Minibinder edits against an IS21 family transposase

A phenylalanine at the start of a helix marked the modelled binding site on this bacterial IS21 family transposase. Beside it lay an alanine and a neighbouring helix carrying both nonpolar and charged side chains. Every structure and binding outcome here was predicted by computer, not measured.

Target sequence: MAQLGFVDRHEAVHFLGPPGTGKSHLATALGVEAVKAGKSVYFTNLADLIGSLARSEREGRLQERIRFFCRPSLLIVDEIGYLPVVQGGGNLFFQLVNARYERGAMILTSNRGFAEWGDVFGDPVVATALLDRLLHHAVVVQIEGSSYRLRQHAELMPEHVRSKALIAPPAFAPPQKPRGRAPKNPQSSLASTSA

Starting minibinder, 81 residues: QHYDVRTPGGRRYVRSLREQMEFLEEESGEESEELRELLREIEKYQDEGDSEKFEERLVEFIRARRRHFPEELEEYYRKNL

Here is the predicted structure of the unmutated complex.
Amino acid sequence: MAQLGFVDRHEAVHFLGPPGTGKSHLATALGVEAVKAGKSVYFTNLADLIGSLARSEREGRLQERIRFFCRPSLLIVDEIGYLPVVQGGGNLFFQLVNARYERGAMILTSNRGFAEWGDVFGDPVVATALLDRLLHHAVVVQIEGSSYRLRQHAELMPEHVRSKALIAPPAFAPPQKPRGRAPKNPQSSLASTSA
Amino acid sequence: QHYDVRTPGGRRYVRSLREQMEFLEEESGEESEELRELLREIEKYQDEGDSEKFEERLVEFIRARRRHFPEELEEYYRKNL
Repeated sequence: MAQLGFVDRHEAVHFLGPPGTGKSHLATALGVEAVKAGKSVYFTNLADLIGSLARSEREGRLQERIRFFCRPSLLIVDEIGYLPVVQGGGNLFFQLVNARYERGAMILTSNRGFAEWGDVFGDPVVATALLDRLLHHAVVVQIEGSSYRLRQHAELMPEHVRSKALIAPPAFAPPQKPRGRAPKNPQSSLASTSA
Repeated sequence: QHYDVRTPGGRRYVRSLREQMEFLEEESGEESEELRELLREIEKYQDEGDSEKFEERLVEFIRARRRHFPEELEEYYRKNL
């Protein structure tokens, strides 16, 4: 059983780490589990997403395109920081992020730390606005090489992936919860099952 | 190390956080010791190259800033975006 509560809570999951550490695979695996649970999921990368928004803006249909990307229960945006963002793309992305904020879950993967987002999007103010929306209700998973840090967030993995990792309780809690709310901890509910 | 918090871009971003915090404090007429302490920790962990603690404190700073200056922060976005 994968932990998909973040989808119902309209939260974000960020996978941060070097290229080739399996971030896209983990994001895709969570997406597959969400589909199996009856959730609508859209998978894209940042360059394609911004390109779609920019084309729709030029055609005078930006708000229609934003509504399109707001319909899935889960939007997965892969590869933040891999390619330069076209001029004005950060503002387009912010409009989408703002439209989904507290209304739709996201998974984001990035090879750049949050402090580098000013350069990724070409504007530190855009980076501030994005992170304000994206980190307010978030789980951040840092991948620092092999799968060691991934094991500390095993509750986000499908059962077949999770069974290969060392399990540790999550130390991280979303800020939207009241003081004293425990983060989800799959250790008390662990069972080896196929998904 | 897949990312280094001490890059020129990372340092520019942290400087911008300090400038933004000072702007929000001036607009509200109030200072936040929580934000000032978090920013000092961000700067410390940046200088030490401790990316894990840097990112944790950055997340805390972003969340605390929204708690302390919610209306000023929205106005900042409106004026600058």

At the start, the binder's third helix covered that phenylalanine, target F114, along with target L131 and L135. Its first helix faced target A115, D119 and T128, and its fourth ran along the target from V125 to R133. Each mutant was made from the best design so far and compared with it.

1. Y13L greatly improved predicted binding. The tyrosine, in the binder's first helix, had rested only on target A115, whereas leucine also reached target P124 and T128. The pose shifted, bringing binder L17 onto target T128 and binder I62 onto target D132, while binder E55 formed a salt bridge with target R151. The smaller, wholly nonpolar leucine probably fitted between the target helices better than the ring had. The edit was carried forward.

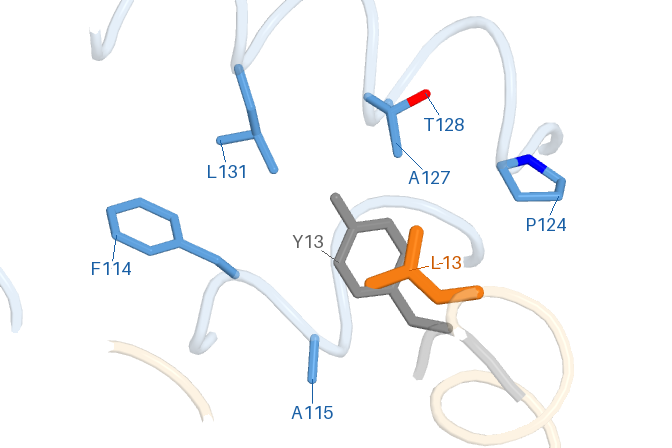
Binder Y13L among target F114, A115, P124, T128 and L131, with the old side chain in gray, the new one in orange and target residues in blue. Here and below, any dashes link polar atoms that lie close in one sampled model; some don't hold up in repeat predictions, and the text doesn't count them.

2. E56D left predicted binding unchanged and was not kept. The glutamate, in the third helix, had only grazed target Q152, and the shorter aspartate found no lasting partner. There was apparently little to lose here.

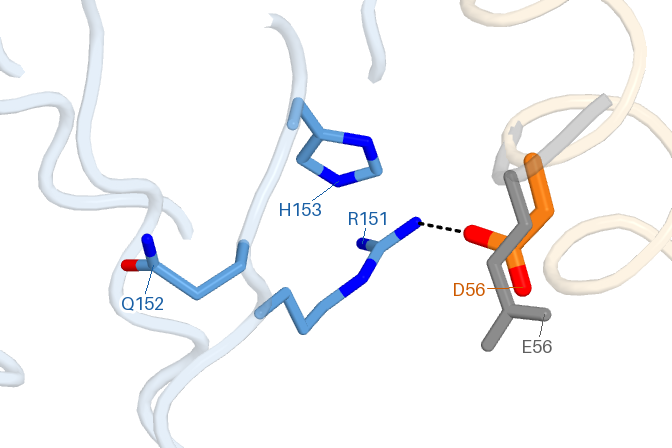
Binder E56D with target R151, Q152 and H153.

3. E52D was predicted to be neutral. The third-helix glutamate had formed a salt bridge with target R149. Aspartate retained it and added a salt bridge and a backbone hydrogen bond to target R151. The extra contacts did not translate into a better rank, so E52 stayed.

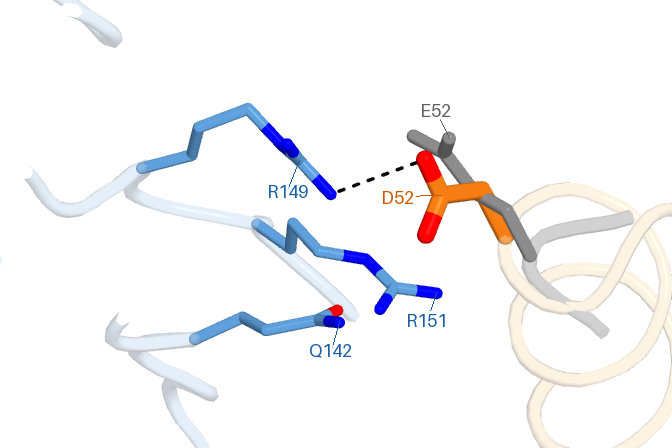
Binder E52D with target Q142, R149 and R151.

4. I62N ranked far worse and was dropped. From the third helix, isoleucine had packed against target L131 and D132. The mutant could not be placed reliably on the target, so its contacts were unknown. A polar amide was plausibly a poor partner for the target's leucine.

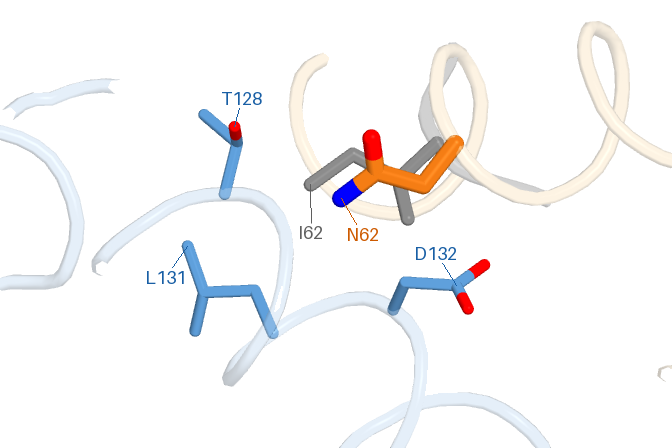
Binder I62N, overlaid on the earlier design's pose, with target T128, L131 and D132.

5. I62H sharply reduced predicted binding. Histidine still lay against target L131 and D132, but the pose moved and binder E55 lost its salt bridge to target R151. Together with the asparagine mutant, this suggested that the site needed the shape and nonpolar surface of isoleucine, which was retained.

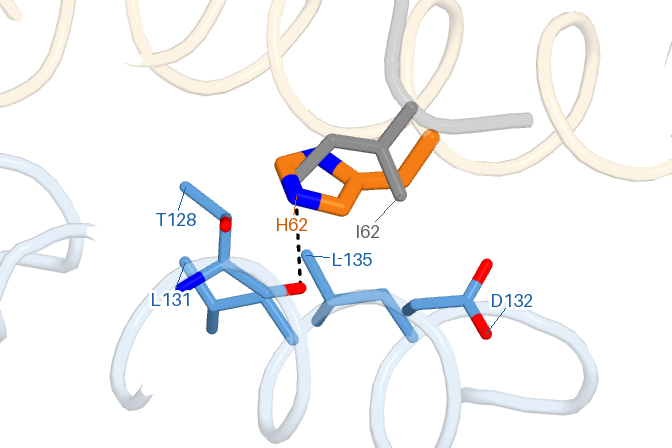
Binder I62H with target T128, L131, D132 and L135.

6. H2K ranked about level with the best design so far and was set aside. Histidine, in the binder's opening loop, had leaned on target P18, while lysine held no steady contact. That peripheral packing seemed dispensable.

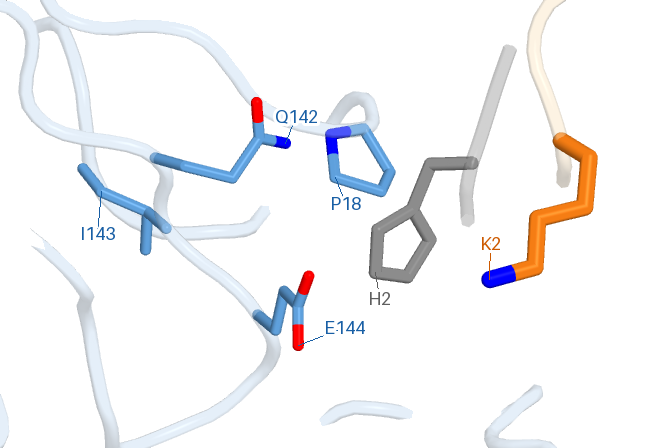
Binder H2K with target P18, Q142, I143 and E144.

7. V59L made no real difference to predicted binding. In the best design so far, this third-helix valine lay against target Q152 and H153, whereas leucine met target F114 and L135 in a shifted pose. One set of contacts may simply have replaced the other. Valine stayed.

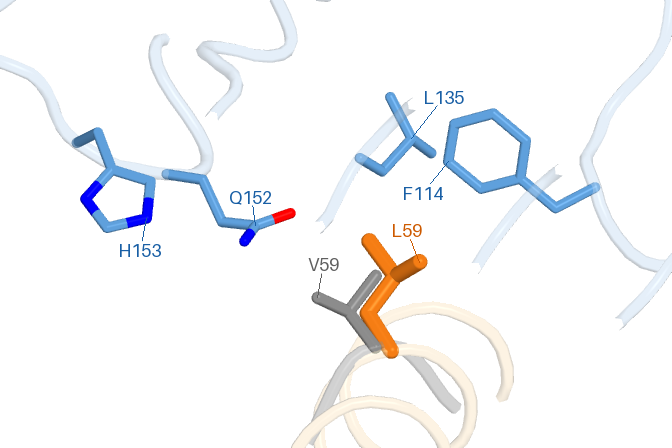
Binder V59L with target F114, L135, Q152 and H153.

8. V5L was neutral in the prediction and was not adopted. Valine, in the opening loop, had packed against target A115, which leucine only brushed despite its greater length. Loosening this contact carried no evident cost.

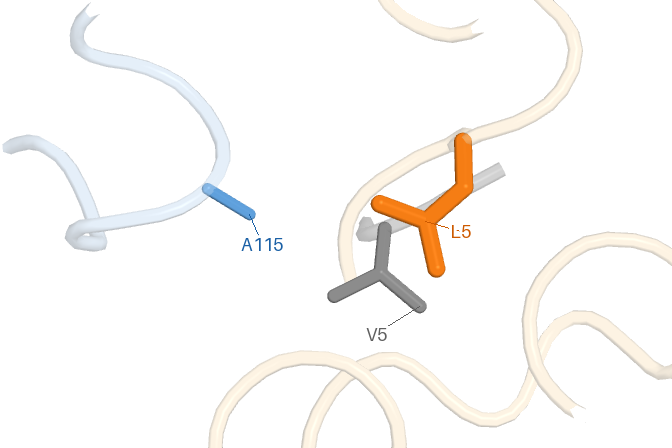
Binder V5L with target A115.

9. With V5I, predicted binding was unchanged. Isoleucine, branched near the backbone like valine, preserved the packing on target A115. The position seemed indifferent among these aliphatic side chains, and V5 remained.

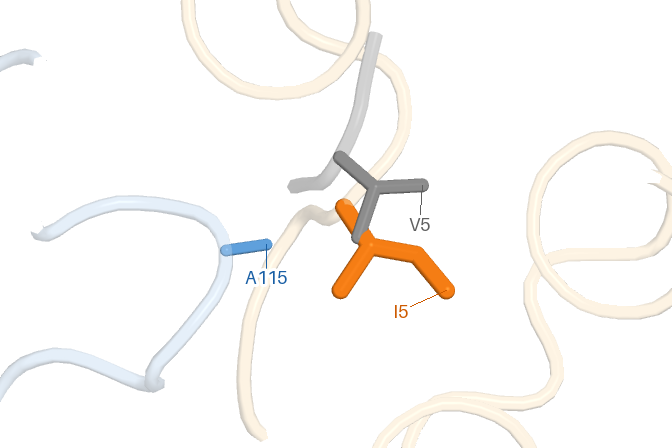
Binder V5I with target A115.

10. Y76V ranked about the same and was not kept. The fourth-helix tyrosine had covered target V125, but valine had no stable contact, and binder L81 also left target V125 and V126. Binder Y77 gained packing on target F94, which may have offset those losses.

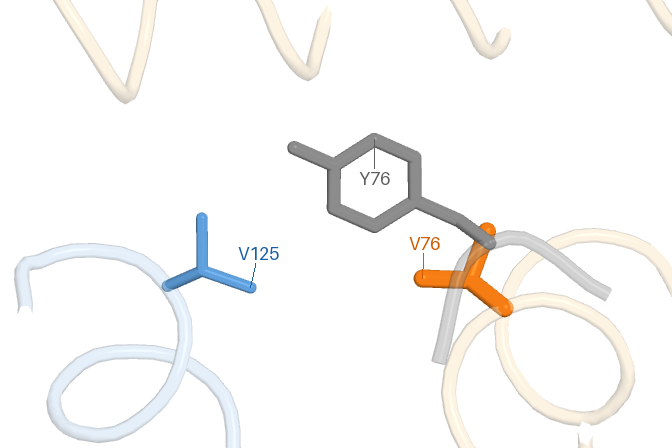
Binder Y76V with target V125.

11. S16D was predicted to be strongly deleterious and was discarded. Serine and aspartate both packed against target P124 from the first helix, so although the pose shifted, the contacts did not explain the drop. One possibility was the cost of stripping water from a carboxylate beside a proline ring that could not pair with its charge.

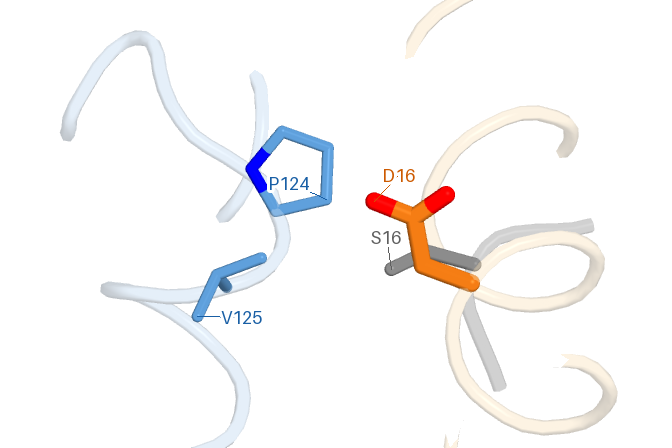
Binder S16D with target P124 and V125.

12. R12H neither improved nor reduced predicted binding. The first-helix arginine's salt bridge with target D119 gave way to histidine packing on target P124. The bridge therefore appeared replaceable, though arginine stayed.

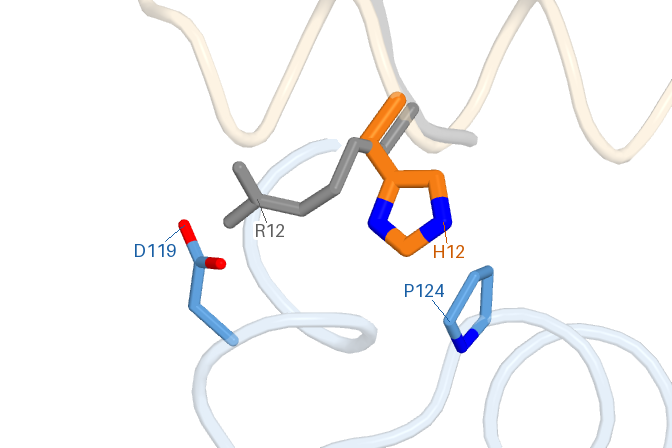
Binder R12H with target D119 and P124.

13. N80H left the ranking essentially where it was and was not taken forward. At the end of the fourth helix, both asparagine and histidine merely skimmed target V125, probably too lightly to matter.

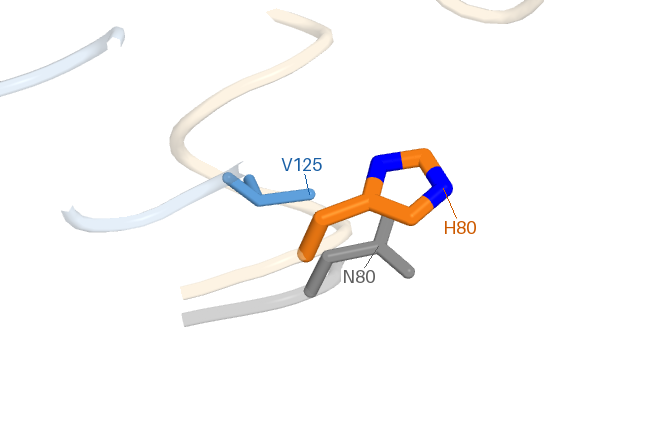
Binder N80H with target V125.

14. L58V had a neutral predicted effect. The third-helix leucine had packed against target F114, and the shorter valine lost steady touch with the target. Even a contact with this prominent ring could apparently be spared. L58 was retained.

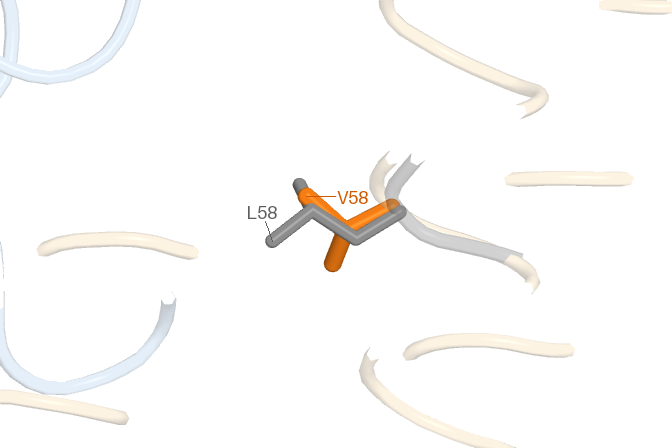
Binder L58V, with the old binder overlaid on the new pose and no target residue near enough to draw.

15. F54W ranked on a par with the best design so far and was not kept. Phenylalanine, in the third helix, had contacted target A115, and the larger tryptophan reached target F114 as well. Binder E55 meanwhile lost its hydrogen bond to the backbone of target F114, perhaps cancelling the gain.

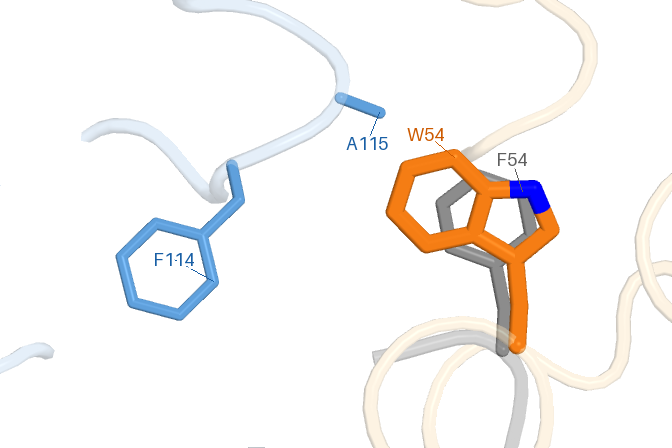
Binder F54W with target F114 and A115.

16. L13K reduced predicted binding by a large margin. Where leucine had spanned target A115, P124 and T128, lysine held only A115, and binder L17 came away from target T128. This resembled the original tyrosine and supported the idea that a compact nonpolar side chain was needed to fill this space. Burying a charge may have added a penalty. Leucine stayed.

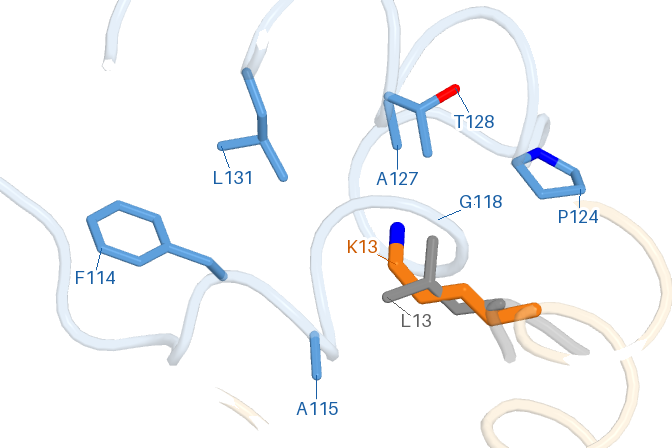
Binder L13K with target F114, A115, P124, T128 and L131.

17. L73Y ranked worse and was rejected. The fourth-helix leucine had scarcely met target D132, while tyrosine packed against it and hydrogen-bonded to the backbone of target A129. In the shifted pose, binder Y77 traded target A129 for F94 and R133, binder L17 left target T128, and binder R63 lost a hydrogen bond to the backbone of target H136. Accommodating the ring may have cost more than it gained, although the L17 and R63 losses also occurred in neutral mutants.

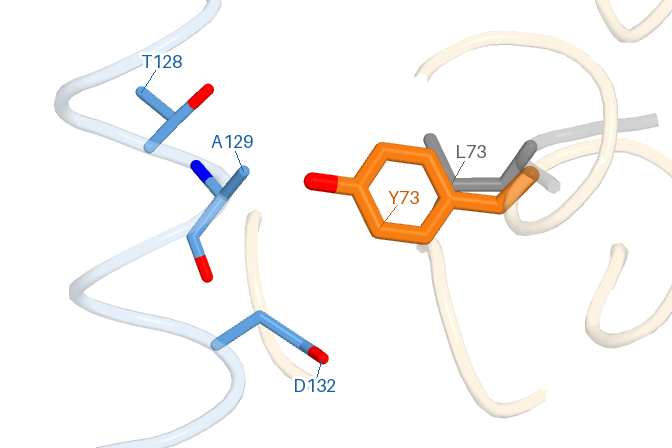
Binder L73Y with target T128, A129 and D132.

18. G10V was predicted to be beneficial and was carried forward. Glycine, in the first helix, had made only glancing contact with target A115, whereas valine packed against it. As the pose adjusted, binder Y3 gained target A115 and E116, and binder L58 also reached A115. The new side chain probably filled a gap and helped enclose the alanine's methyl group.

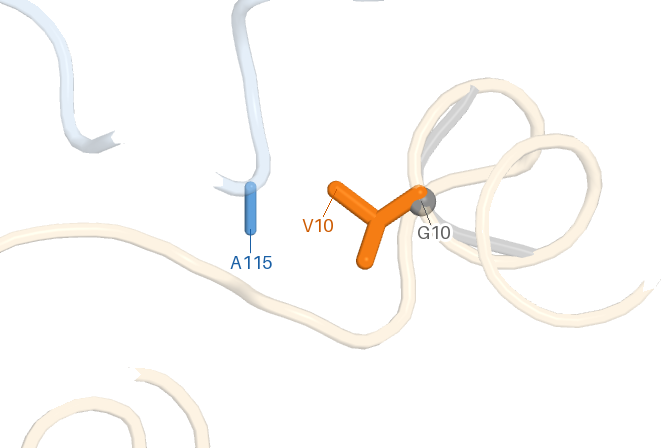
Binder G10V with target A115, the old binder overlaid on the new pose.

The best design overall carried Y13L and G10V. It ranked far better than the starting design, and its interface was predicted with confidence.

Final sequence: QHYDVRTPGVRRLVRSLREQMEFLEEESGEESEELRELLREIEKYQDEGDSEKFEERLVEFIRARRRHFPEELEEYYRKNL

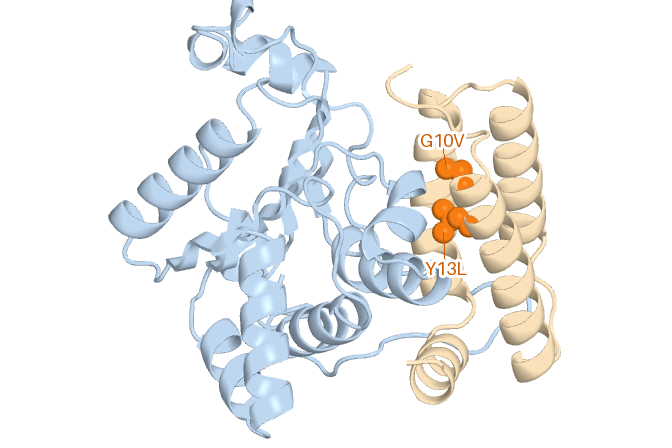
The whole final complex, with the target in pale blue, the binder in pale orange and the side chains from Y13L and G10V as orange spheres.

The predictions favored closely fitted nonpolar side chains over target A115, P124, T128 and L131. On the binder, that meant leucine at 13 to span target A115 and P124, valine at 10 to cover A115, and isoleucine at 62 against target L131. Small, uncharged serine was preferred to aspartate at binder position 16, beside target P124.

Polar contacts surrounded this patch in the final model. Binder E55 hydrogen-bonded to the backbone of target F114, binder Q20 to target T128, and binder R63 to the backbone of target L135 and A138. Binder R66 and E74 formed salt bridges with target D132 and R133, respectively. None of these positions was edited, so their individual worth remained untested.

The edits tried at binder positions 2, 5, 12, 52, 54, 56, 58, 59, 76 and 80 made little predicted difference, even when they added contacts. The predictions argued against tyrosine or lysine at 13, asparagine or histidine at 62, aspartate at 16 and, less strongly, tyrosine at 73.